User: What is the target, and where does the binder sit on it?

Advisor: It is a putative Crp/Fnr family transcriptional regulator from Mucilaginibacter, possibly just one domain of it. The site is mostly helical, with aromatic and aliphatic side chains bordered by polar ones.

User: Here is the target sequence: MSVAPLLHYLSELHDLSGPFTAELSISLHTERYKAHQIIVGEGQIENRLWFMSSGFARCYFLNEDGSEQTIRFWLPGDFIFSYQGYWKTPSDVYIEILDSSELLSLTYKKLDVLLKDFPETKVFTRAIILKQWRKDFRRTTLNALHSEERYRLLRKESPLVFKHAPLRMIASYLEMSRESLSRLISKEGN

The starting design is a 64-residue minibinder: MSRRERRRRRRERRRQREDQAFVTRLLPLAVAGLITEAQRERVKRILKRYDLDLILDVFEEEFD

How should I read the results?

Advisor: Every structure and outcome here is a computational prediction, not a measurement. Each candidate is compared with the current lead, initially the starting design.

User: The first candidate is Q20R+V58I. In binder helix 1, Q20 touches the target's Q84 and W87 and hydrogen bonds to T89. In helix 3, V58 lies against the target's R126, I129, L130 and W133. What happens?

Advisor: Predicted affinity is lower. R20 touches W87 and T89 but loses Q84 and the hydrogen bond, while I58 keeps valine's partners. Binder L54 also loses its backbone hydrogen bond to target Y86. Either mutation could be responsible.

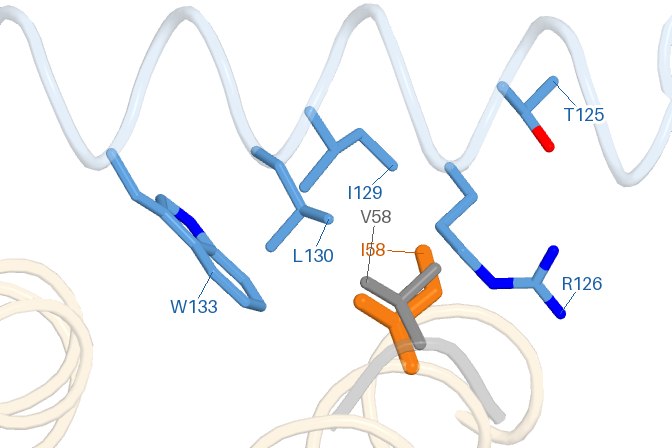
V58I beside target R126, I129, L130 and W133, with the old side chain gray, the new one orange and target residues blue. Throughout, dashed lines are the polar contacts of just the one model drawn; the text goes by what most predictions agree on, which may be fewer bonds.

User: What about L27I? This helix 1 leucine rests on target Y83 and W133.

Advisor: It is inferior by the score. I27 reaches only W133, and binder V31 loses target R134. Isoleucine's shape may fit less well here, shifting the neighbouring packing.

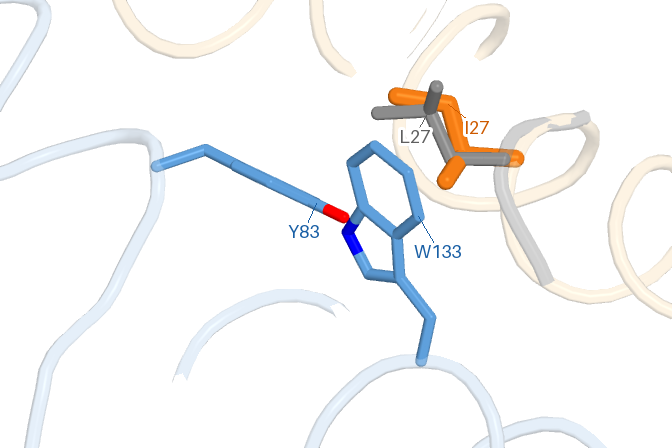
L27I with target Y83 and W133.

User: And P28V? The helix 1 proline sits against target D136 and F137.

Advisor: That brings a large predicted loss. V28 keeps both partners, but binder L29 leaves F137 and the L54 hydrogen bond disappears. Proline often bends a helix, so it may set the angle at which this stretch meets F137.

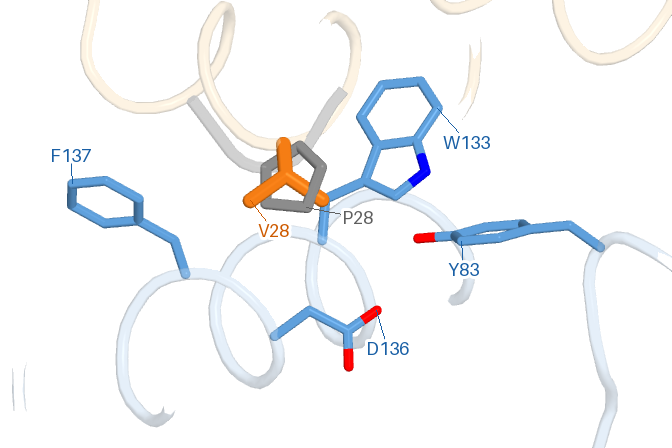
P28V near target W133, D136 and F137.

User: How does Q20R do alone, replacing the glutamine that contacts target Q84, W87 and T89?

Advisor: The score is essentially unchanged, so the current lead stays. R20 keeps those partners, hydrogen bonds to the backbone of target P90 and forms a salt bridge with target D92. Binder V23 moves from W87 to Y83, binder T24 trades packing on Y83 for hydrogen bonds, and the L54 hydrogen bond goes. These shifts may cancel. The result also suggests V58I contributed to the earlier pair's loss.

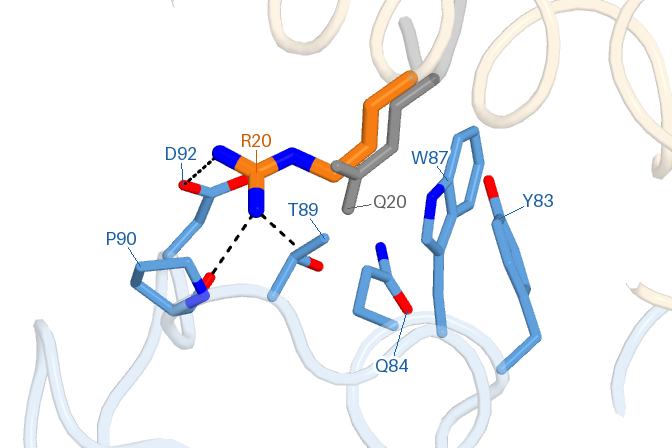
Q20R among target Q84, W87, T89, P90 and D92.

User: What does Q16K do? In helix 1, Q16 touches only target T89.

Advisor: Predicted affinity stays about level, and the mutation is not kept. K16 retains T89 and adds a hydrogen bond to the backbone of target W87. At the interface's edge, water probably competes for such a bond.

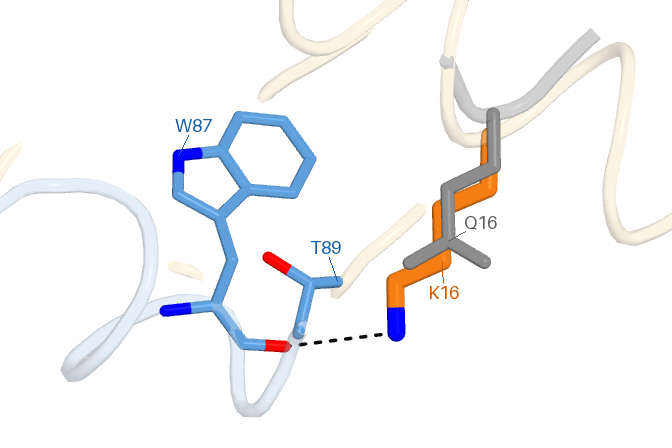
Q16K with target W87 and T89.

User: Next is T24Q+I55L. T24 in helix 1 touches target Y83, and I55 in helix 3 touches target Y86 and W133.

Advisor: The modelled interaction gets stronger, making this the current lead. Q24 keeps Y83 and adds a hydrogen bond to target Q84. L55 keeps Y86 and exchanges W133 for I129. Glutamine's reach or leucine's fit could help, but their effects cannot be separated.

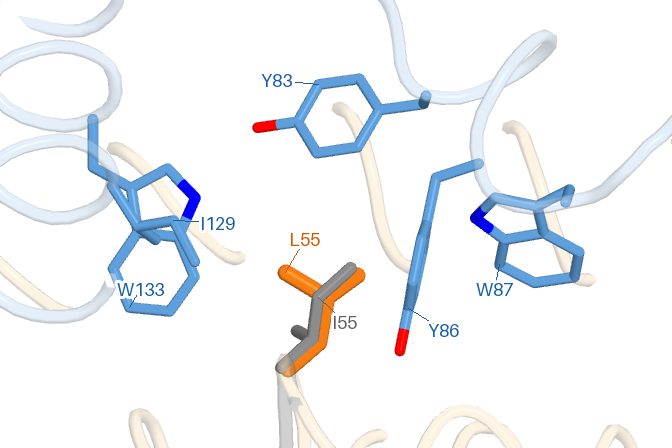
I55L among target Y86, I129 and W133.

User: What does Q20R do in this background? Q20 still touches target Q84 and W87 and hydrogen bonds to T89.

Advisor: This time predicted affinity is lower. R20 preserves all of that and adds the D92 salt bridge, so the contacts do not explain the decline.

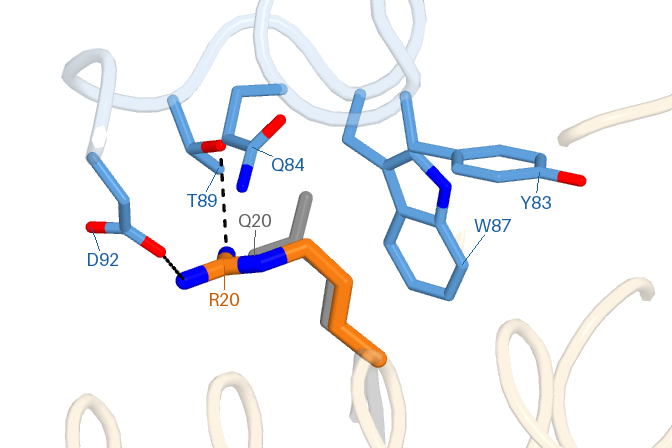
Q20R with target Q84, W87, T89 and D92.

User: And P28V on the current lead, where the proline again meets target D136 and F137?

Advisor: The modelled interaction gets much weaker. Valine keeps those contacts, yet binder L29 and L34 both lose F137. This fits the idea that proline positions its neighbours around that ring.

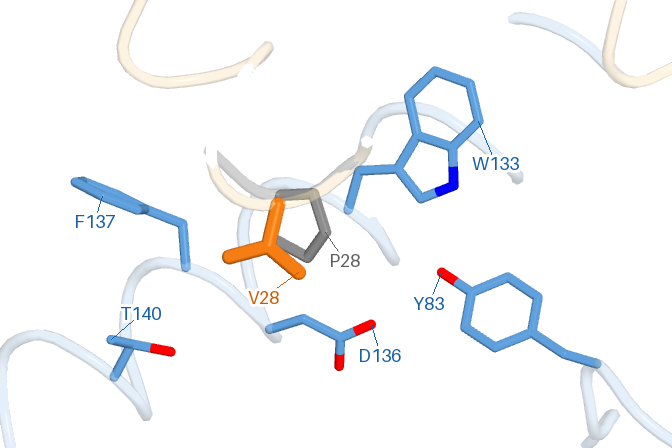
P28V beside target D136, F137 and T140.

User: Consider I46W+E61W. I46 in helix 2 touches target W87, and E61 in helix 3 forms a salt bridge with target R126.

Advisor: The candidate is far inferior by the score. The prediction cannot place the binder reliably, so no new contacts can be described. Crowding by the bulky tryptophans or removal of the charge pair could be at fault.

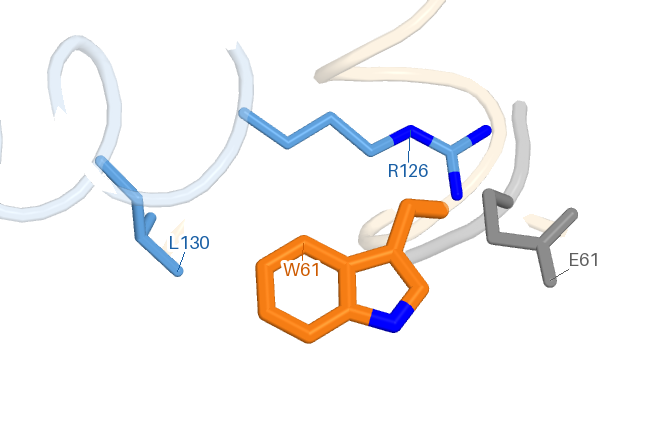
E61W with target R126 and L130.

User: How about L34E+L52I? Both sit in binder loops, L34 against target F137 and L52 against target Y86 and W87.

Advisor: Predicted affinity is much lower. Both new residues keep the old partners, though binder L27 loses Y83. A carboxylate is a poor match for phenylalanine's nonpolar face, and isoleucine could distort its loop, but neither is examined alone.

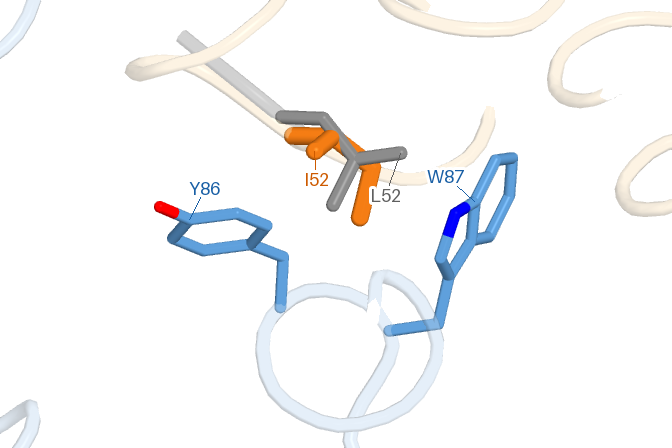
L52I against target Y86 and W87.

User: What comes of Q24N? The binder's Q24 lies on target Y83 and hydrogen bonds to Q84.

Advisor: It gives a predicted loss. N24 still touches Y83 but hydrogen bonds to W87 instead, and L54 loses its bond to Y86. The shorter polar side chain probably offers Y83 less nonpolar surface.

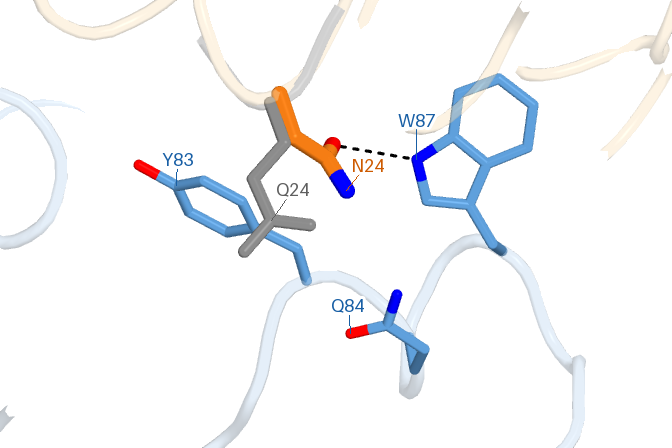
Q24N with target Y83, Q84 and W87.

User: And L27T, replacing the leucine between target Y83 and W133?

Advisor: There is no appreciable change in the score, and leucine stays. T27 gives up Y83 but touches and hydrogen bonds to W133, while binder F59 comes onto W133 too. Those additions may provide compensation that isoleucine lacks.

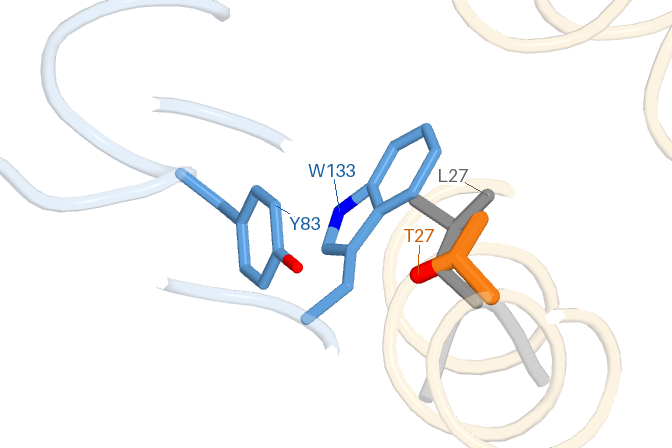
L27T with target Y83 and W133.

User: What about Q24I, again replacing the glutamine that meets target Y83 and Q84?

Advisor: This candidate is superior by the score and becomes the current lead. I24 rests on Y83 without the Q84 hydrogen bond, and binder F59 gains contact with W133. Nonpolar packing against the tyrosine seems worth more than a polar link here.

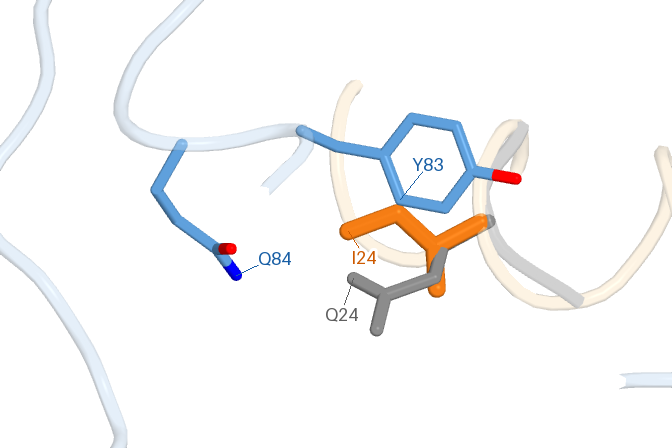
Q24I beside target Y83 and Q84.

User: Now take P28V+V58I. P28 touches target D136 and F137, and V58 touches target R126, I129, L130 and W133.

Advisor: The predicted loss is large. Both positions keep their partners, but binder L27 loses Y83 and F59 loses W133. Given its earlier results, P28V could account for this, leaving the share of V58I unknown.

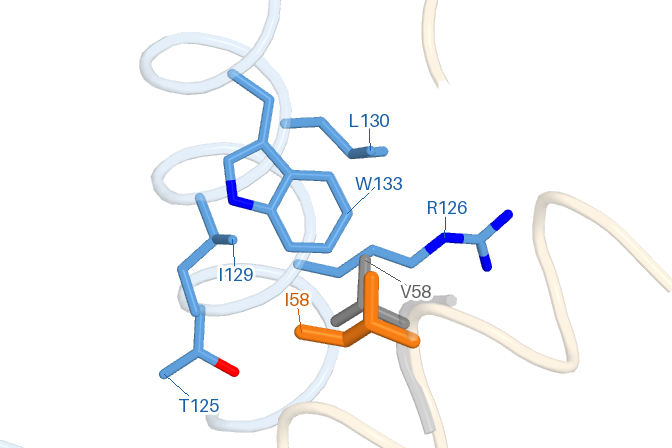
V58I among target R126, I129, L130 and W133.

User: How does Q20R fare with I24 present? Q20 still meets target Q84, W87 and T89.

Advisor: The modelled interaction becomes far weaker. R20 keeps the same contacts, including the T89 hydrogen bond, but makes no salt bridge with D92. The contacts leave the size of the drop unexplained, and arginine's effect appears to depend on the surrounding sequence.

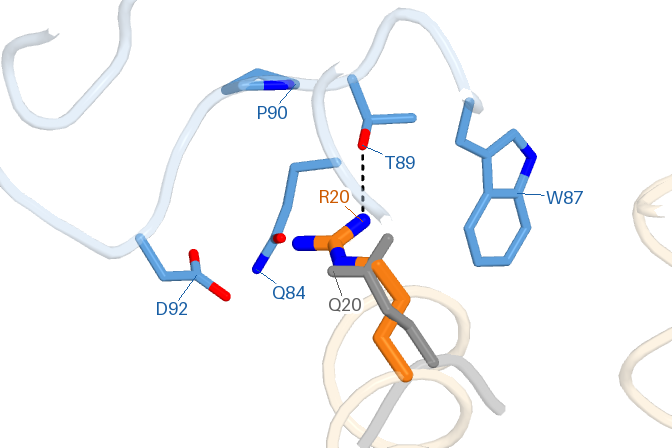
Q20R near target Q84, W87, T89 and D92.

User: Which design is best overall?

Advisor: The one carrying T24I+I55L relative to the start. Its predicted affinity is higher than the starting design's, and its interface is modelled with confidence.

Its sequence is: MSRRERRRRRRERRRQREDQAFVIRLLPLAVAGLITEAQRERVKRILKRYDLDLLLDVFEEEFD

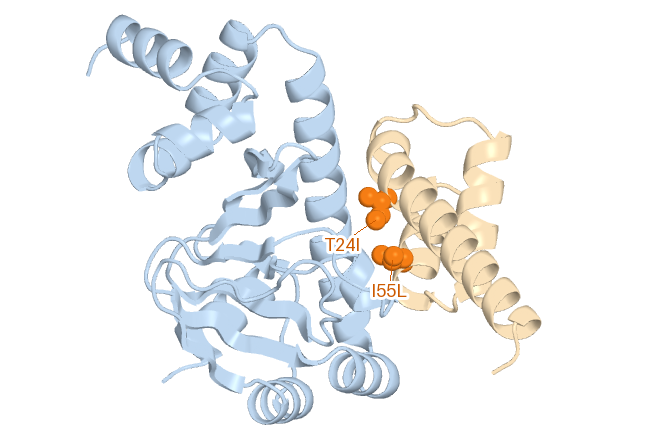
The final complex, with the target pale blue, the binder pale orange and the side chains that differ from the start as orange spheres.

User: So what does this target want from a binder?

Advisor: The predictions favor nonpolar cover for its aromatic residues. Binder I24 and L27 cover target Y83, while V23, I46, Y50 and L52 surround W87. Binder L52, L54 and L55 meet Y86, and L27, V31, V58, F59 and F63 meet W133. Binder P28, L29, A32 and L34 gather around F137. At the margins, binder Q20 hydrogen bonds to target T89, and E61 and E62 pair with target R126. Many of these positions are never varied, so their roles rest on the modelled structure.

The clearest preferences are proline at binder position 28, a hydrophobic isoleucine at 24 and glutamine at 20. Leucine suits 27, although threonine is tolerated, and leucine at 55 is supported only as part of a pair.

The predictions argue against P28V, L27I, asparagine at 24 and, in the improved designs, Q20R. They also disfavor I46W+E61W and L34E+L52I as pairs, and give no support to V58I. Extra hydrogen bonds or salt bridges at the edge bring no predicted gain by themselves, so fit against the aromatic surface appears to matter more.